Designing a nanobody against a putative response regulator

The target is a putative two-component system response regulatory protein from the Microgenomates group, or possibly one domain of it. The binding site combines a hydrophobic helical patch, a neighboring strand and its loops, and a second helical face rich in charged residues and tyrosines.

Target sequence: MNNMKICPKVLIVEDDKLIAKAMSIQFKSANFKVKIAKNGDEALDILNKWVPSAVILDILMPEKDGFEVLTEIKKTEKLKGMPVLIASNLNQEKDVLKGIKLSAAEFFVKSNMDLQEIVRKTLYYIKMSDHGRKSLEV

Starting nanobody: QVQLVESGGGLVQAGGSLRLSCAASGFTLSDNTVAWYRQAPGKEREWVAAIFPYGGNTKYADSVKGRFTISRDNAKNTVYLQMNSLKPEDTAVYYCYVGSNNRYWGQGTQVTVSA

Backbone model:
């Protein structure tokens, strides 16, 4: 069991279909299992049933603010140690501060980051966390 | 025990430079987001800069962009804030912060910028 490869799992929370698809393709090519949520409510529904190794979370979404999703993740015992990487189209001081206060693992601007780098960054945070390491071992 | 200790504060003339240090003991800084905050007398504590674990990703408050640089020395378990082109409005107590399940604050170091 310990020697078998376990695919890391990522939830991409992104309302832009083209960005979500592009990320999904890149993560799948790196041997991730991928689920996509187009909004915060869908993200929380998925997280209720499926515990990923990490979440890529867009904080400016319709219907439910990404920070509301992050808050719910950190309140949930089985999820609170899971790395959450915040993505934004706009890099506002208040949003960076909120991410820091809510213990997000990372904050990046989507327009400044290539997809291979997002995958490498996600793997780094998975391997660095107790939650992420458990999702890759055993 | 967990401890964050800031140092490097002092008195400097406007236009001058200072380098602050935040040294950690009892835990590893390189695994954590580290931020600098500052608090001027009678004002609320405000965020200044942050450095994330991966790739040295850094973020800055608008008021310090281009003047301040945050960096990390993993071998010394220390984070630095290089402050250039200092202004009197930069006068404050500067705090190092690490956020996780428990929040860790340093004791602060005074920076005073004279006109």
């Amino acid at each position: 069991m310990n020697n078998m490869k376990i695919c890391p799992k990522v939830l991409i929370v992104e309302d832009d279909k083209l960005i979500a698809k592009a990320m999904s393709i890149q993560f799948k090519s790196a041997n991730f299992k991928v689920k996509i949520a187009k909004n915060g409510d869908e993200a929380l529904d998925i997280l209720n049933k499926w515990v990923p190794s990490a979440v890529i979370l867009d904080i400016l979404m319709p219907e439910k603010d990404g920070f509301e999703v992050l808050t719910e993740i950190k309140k949930t015992e089985k999820l609170k140690g899971m790395p959450v990487l915040i993505a934004s189209n706009l890099n506002q001081e208040k949003d960076v501060l909120k991410g820091i206060k809510l213990s997000a693992a990372e904050f990046f601007v989507k327009s400044n980051m290539d997809l291979q780098e997002i995958v490498r960054k996600t793997l780094y945070y998975i391997k660095m966390s107790d939650h992420g390491r458990k999702s890759l071992e055993v | 025990q967990v401890q964050l200790v800031e140092s490097g504060g002092g008195l400097v003339q406007a236009g001058g430079s200072l380098r602050l240090s935040c040294a950690a003991s009892g835990f590893t800084l390189s695994d954590n987001t580290v931020a600098w905050y500052r608090q001027a007398p009678g004002k609320e504590r405000e965020w200044v800069a942050a450095i994330f674990p991966y790739g040295g990703n850094t973020k800055y408050a608008d008021s310090v962009k281009g003047r301040f640089t945050i960096s990390r020395d993993n071998a010394k378990n220390t984070v630095y804030l290089q402050m250039n082109s200092l202004k009197p409005e930069d006068t404050a107590v500067y705090y190092c912060y690490v956020g996780s399940n428990n929040r860790y604050w340093g004791q602060g170091t005074q920076v005073t910028v004279s006109a």

Residues are numbered sequentially along each chain, without an antibody numbering scheme. All structures and binding effects described here come from computation, and none has been measured.

Each variant makes one edit to the template, the best design so far. Initially, the nanobody's CDR2 loop lies across the strand and the second helical face, while its framework residues Tyr37 and Trp47 cover the hydrophobic patch.

1. The first variant changes Gly99 to Thr in CDR3, where the glycine only grazes the target's Ser103. The score is essentially unchanged. Threonine forms a hydrogen bond to Ser103, but a bond on this loop may be worth little more than the bonds to water it replaces. The template keeps Gly99.

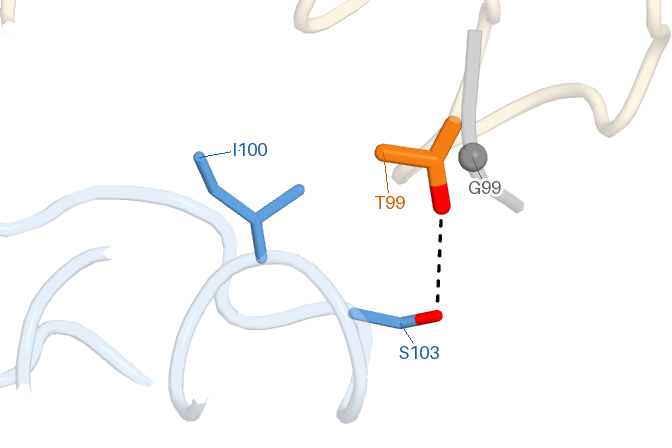
Gly99 to Thr near the target's Ile100 and Ser103, with the old side chain gray, the new one orange and target residues blue. In every panel, a dashed line is a polar contact in that particular model; the discussion ignores those that don't recur across predictions.

2. In CDR2, Lys59 rests against the target's Val96 and Phe107, and the edit is Lys59 to His. This variant ranks higher and becomes the template. Histidine preserves both contacts and adds hydrogen bonds to the target's Asn91 and the backbone of Phe107. Its compact, polar ring seems suited to a spot offering both nonpolar surface and polar partners. Elsewhere, the binder's Arg103 gains a hydrogen bond to the target's Ser103.

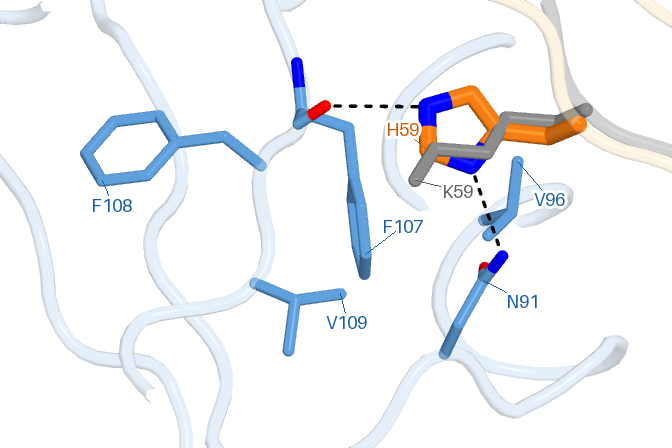
Lys59 to His beside the target's Asn91, Val96 and Phe107.

3. Pro53 of CDR2 nestles against the target's Tyr124, Tyr125 and Met128. Changing Pro53 to Tyr is predicted to diminish binding greatly. The tyrosine turns toward the target's Ser103, Ala104 and Ala105, and the binder's Tyr54 loses hold of Glu117 and Lys121. Despite several new contacts, the bulky ring apparently disturbs a loop that proline holds in shape.

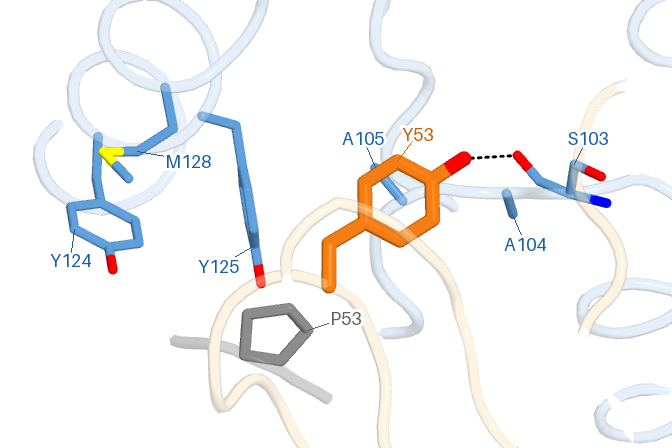
Pro53 to Tyr with the target's Ser103 to Ala105, Tyr124, Tyr125 and Met128.

4. The binder's Arg103, in CDR3, hydrogen-bonds to the target's Ser103. The edit Arg103 to Asn is predicted to be tolerated, with no clear gain. The shorter asparagine makes no lasting contact, which suggests that the arginine's bond contributes little. Arg103 stays.

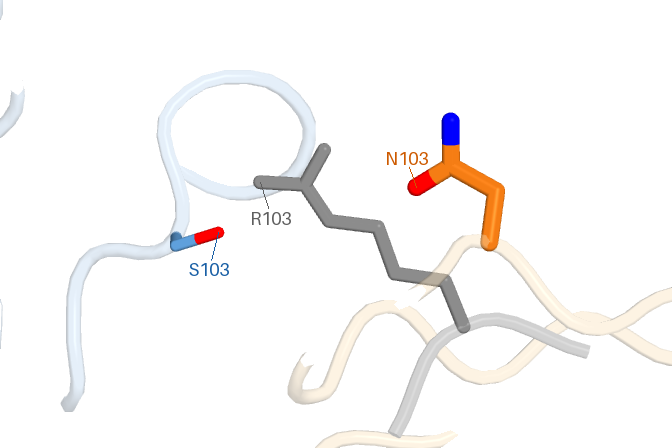
Arg103 to Asn in the binder, near the target's Ser103.

5. Also in CDR3, Asn101 has no stable contact with the target. With Asn101 to Val, the design ranks about level with the template. Valine finds no partner either, so the position probably lies outside the working interface. The edit is not retained.

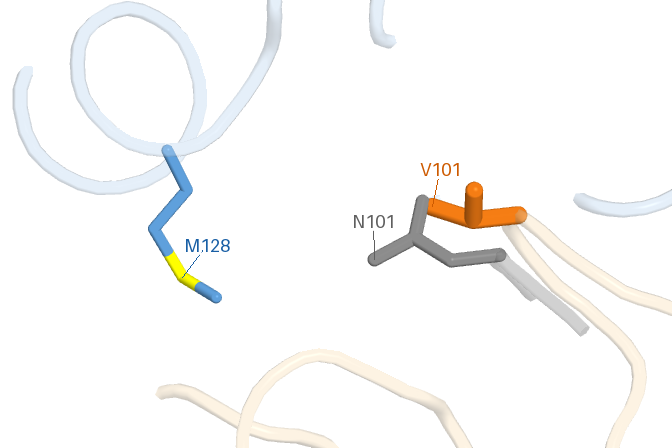
Asn101 to Val, shown with the target's Met128.

6. Ala50, at the start of CDR2, lightly brushes the target's Ile100. The variant Ala50 to Leu is far inferior by the score. No reliable binding pose emerges, so its contacts cannot be read. Leucine might suit a hydrophobic neighbor chemically, but there may be too little room for it.

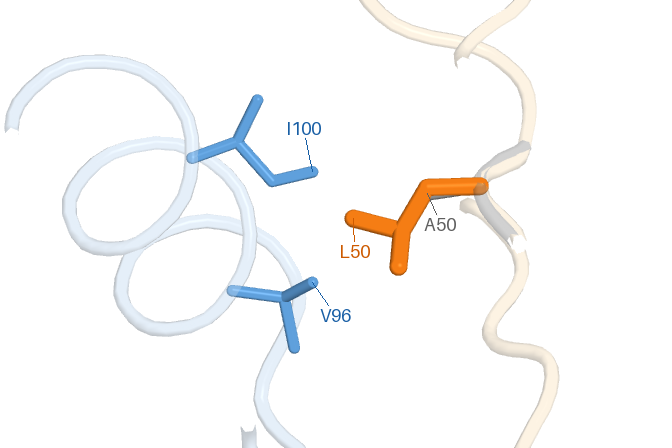
Ala50 to Leu, overlaid on the template's pose, near the target's Val96 and Ile100.

7. Asn57 in CDR2 hydrogen-bonds to the target's Glu106 and the backbone of Phe107. Lengthening it by one carbon, Asn57 to Gln, gives a variant that ranks lower. Glutamine keeps the backbone bond but trades Glu106 for Lys121. The binder's Phe52 also loses contact with Phe107, and CDR3 loses its bonds to Ser103. Asparagine's shorter reach appears to fit the strand better.

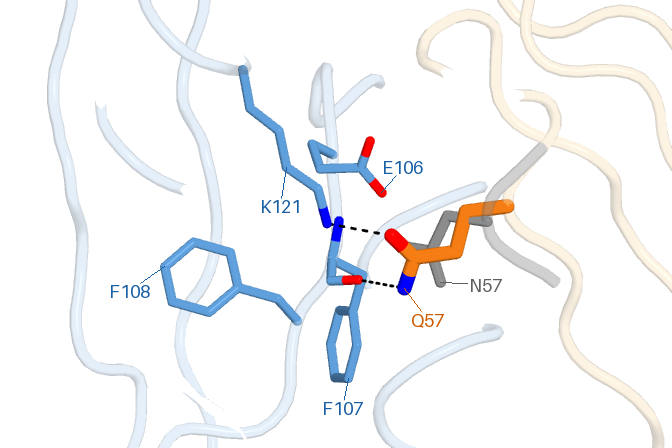
Asn57 to Gln beside the target's Glu106, Phe107, Phe108 and Lys121.

8. Tyr54 of CDR2 lies against the target's Glu117, Arg120, Lys121, Tyr124 and Tyr125, hydrogen-bonding to Glu117 and, through its own backbone, to Tyr125. Removing the hydroxyl, Tyr54 to Phe, is predicted to diminish binding. The ring still touches Lys121 and Tyr124, but the Glu117 bond and the other packing are lost, as is the contact of the binder's Pro53 with Met128. The hydroxyl likely anchors the ring along the helix.

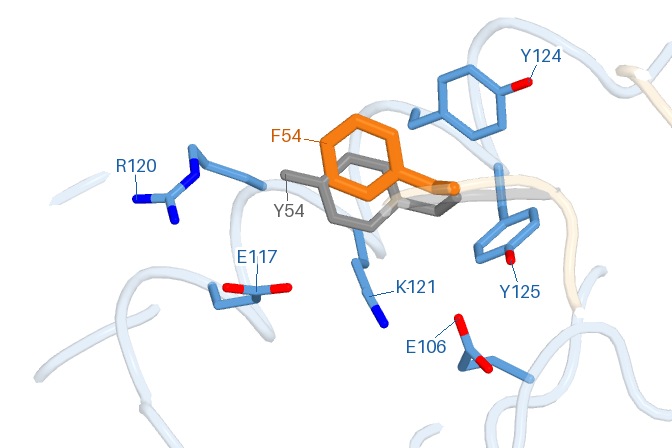
Tyr54 to Phe among the target's Glu117, Arg120, Lys121, Tyr124 and Tyr125.

9. The edit Tyr54 to Gly removes the whole side chain from that helical face. The variant ranks far lower. Glycine offers only a backbone hydrogen bond to the target's Tyr124, and the binder's Trp47 slips away from Ile100. Since this penalty exceeds that for phenylalanine, the ring itself probably contributes, although glycine may also loosen the loop.

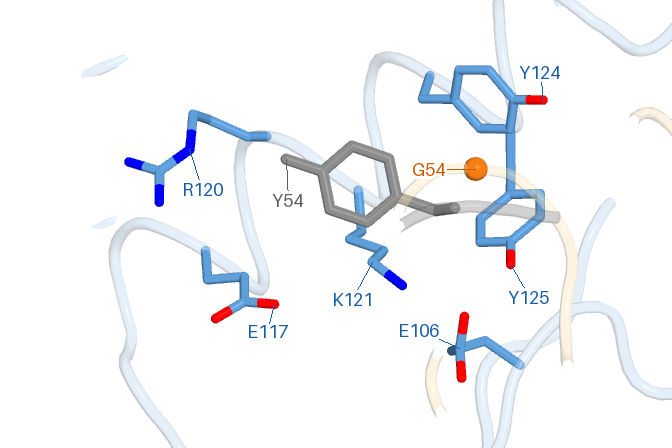
Tyr54 to Gly opposite the target's Glu117, Arg120, Lys121, Tyr124 and Tyr125.

10. His59 touches the target's Val96 and Phe107 and hydrogen-bonds to Asn91 and the Phe107 backbone. Replacing it, His59 to Leu, is predicted to be severely damaging. The complex cannot be modelled with confidence. Both lysine and histidine carry polar nitrogen atoms, so a purely hydrocarbon side chain may leave the nearby polar groups unsatisfied.

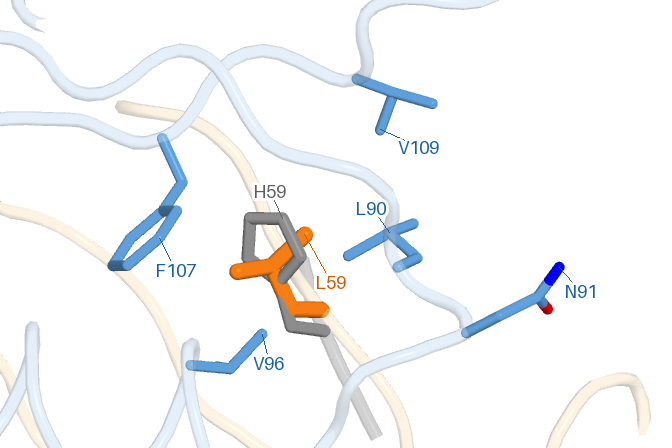
His59 to Leu near the target's Leu90, Asn91, Val96, Phe107 and Val109.

11. The edit Asn57 to Tyr puts an aromatic ring in place of the amide that bonds to the target's Glu106 and Phe107 backbone. By the score, this variant is much inferior. Tyrosine leans on Glu106, Phe108 and Lys121 but makes neither original bond. The binder's Pro53 loses Tyr124 and Met128, and Tyr54 loses its bond to Glu117. As with glutamine, extra size seems to displace neighboring residues.

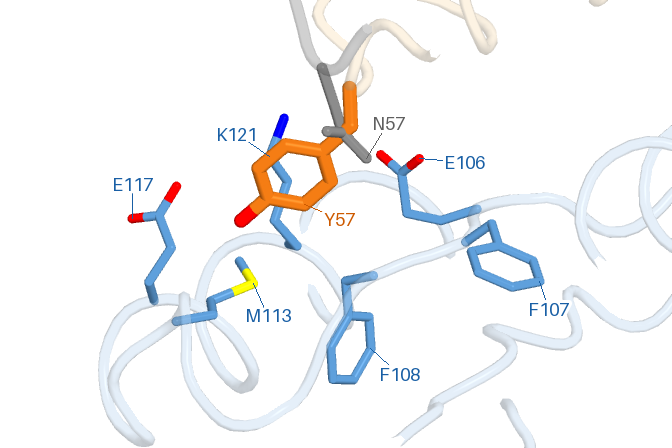
Asn57 to Tyr with the target's Glu106, Phe107, Phe108, Glu117 and Lys121.

12. Tyr54 spans both acidic and basic residues on the target helix, and this variant changes Tyr54 to Asp. A large loss of binding is predicted. Aspartate forms salt bridges with Arg120 and Lys121 and touches Tyr124, but it also brings a negative charge close to Glu117. The salt bridges apparently cannot offset that repulsion and the missing ring.

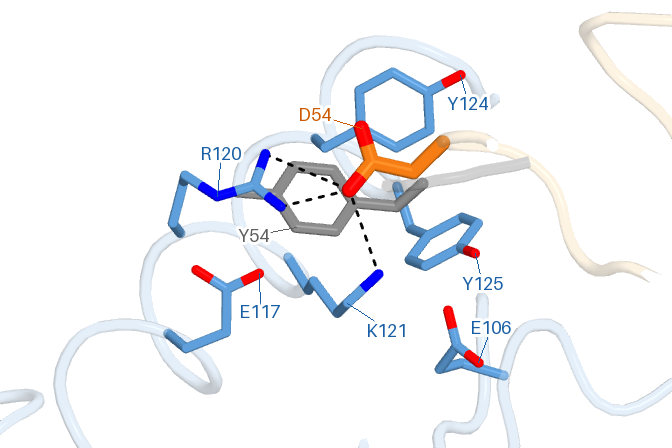
Tyr54 to Asp among the target's Glu117, Arg120, Lys121 and Tyr124.

13. Phe52 in CDR2 lies across the target's Ala105, Glu106 and Phe107. The variant Phe52 to Pro ranks far below the template and yields no dependable pose. Proline removes the broad aromatic surface and restricts the backbone just before Pro53, and either effect could be responsible.

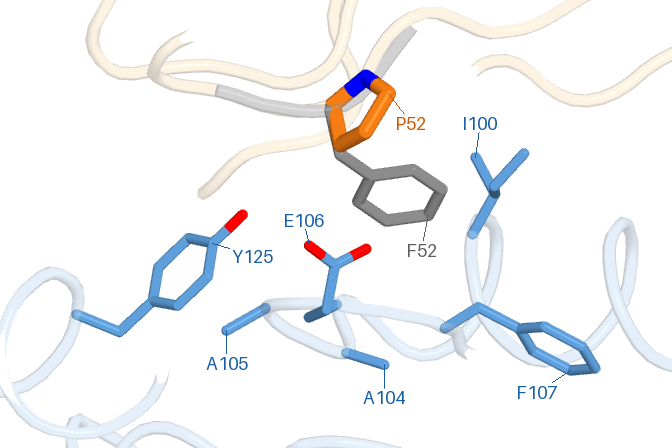
Phe52 to Pro, overlaid on the template's pose, beside the target's Ala105, Glu106 and Phe107.

14. Ser100 of CDR3 makes only glancing contact with the target's Ser103. The edit Ser100 to His leaves the score about where it was. The new residue bonds to Ser103 through its backbone, while the binder's Arg103 lets go. The histidine ring seems to add nothing useful, and Ser100 is kept.

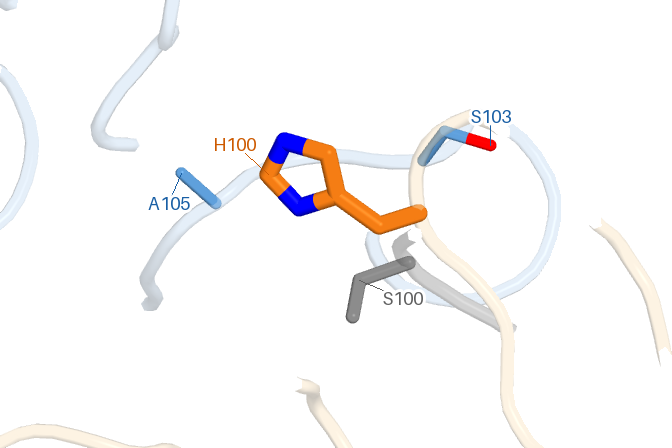
Ser100 to His near the target's Ser103 and Ala105.

15. The edit Phe52 to Tyr adds a hydroxyl to the ring covering the target's Ala105, Glu106 and Phe107. This variant is superior by the score and becomes the template. Tyrosine touches the same three residues without a new hydrogen bond, and the binder's Arg103 loses its bond to Ser103. These contacts do not explain the gain.

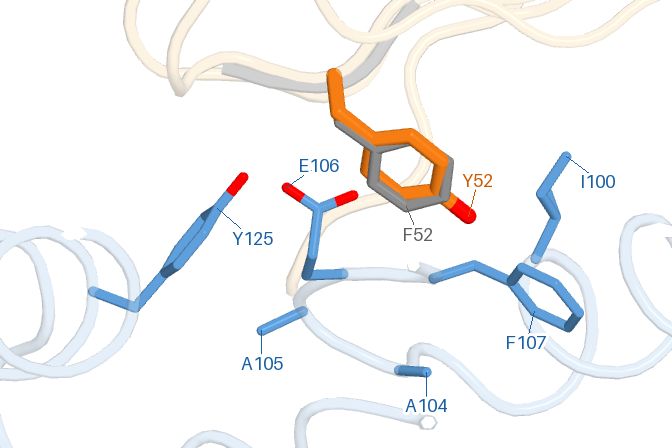
Phe52 to Tyr beside the target's Ala105, Glu106 and Phe107.

16. Tyr52 now covers the target's Ala105, Glu106 and Phe107, and the edit is Tyr52 to Arg. It is predicted to be highly damaging, and no trustworthy pose is found. Although arginine could in principle pair with Glu106, a flexible, charged chain is probably a poor substitute for a flat ring here. Tyr52 stays.

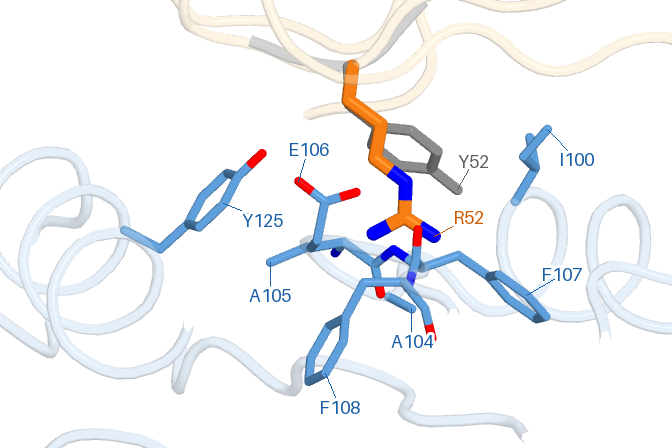
Tyr52 to Arg, overlaid on the template's pose, near the target's Ala105 to Phe108.

The best design is variant 15, which carries Lys59 to His and Phe52 to Tyr. It ranks far higher than the starting nanobody, and its interface is predicted with moderate confidence.

Final nanobody: QVQLVESGGGLVQAGGSLRLSCAASGFTLSDNTVAWYRQAPGKEREWVAAIYPYGGNTHYADSVKGRFTISRDNAKNTVYLQMNSLKPEDTAVYYCYVGSNNRYWGQGTQVTVSA

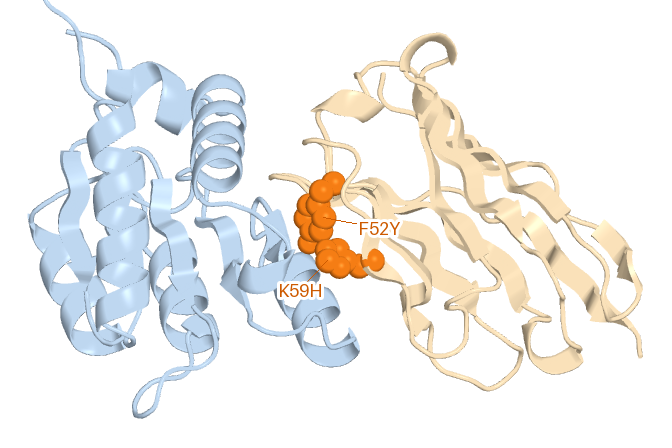
The final complex, with the target pale blue, the binder pale orange and the side chains that differ from the start as orange spheres.

Against this target, the predictions favor an interface carried by CDR2. Position 52 calls for an aromatic ring, preferably tyrosine, over the target's Ala105 to Phe107. Pro53 fits against Tyr124, Tyr125 and Met128, and Tyr54 supplies both a ring for that helix and a hydroxyl for Glu117. A short amide at 57 and histidine at 59 provide hydrogen bonds along the strand and to Asn91. The binder's Tyr37 and Trp47 cover the hydrophobic patch around Leu97, although neither is varied here.

The predictions disfavor added bulk at binder positions 50, 53 and 57, loss of the ring at 52 or 54, a negative charge near the target's Glu117, and leucine at 59. The CDR3 edits tried make little difference. Overall, the models favor modest changes that preserve the fit of CDR2 over new contacts that displace existing ones.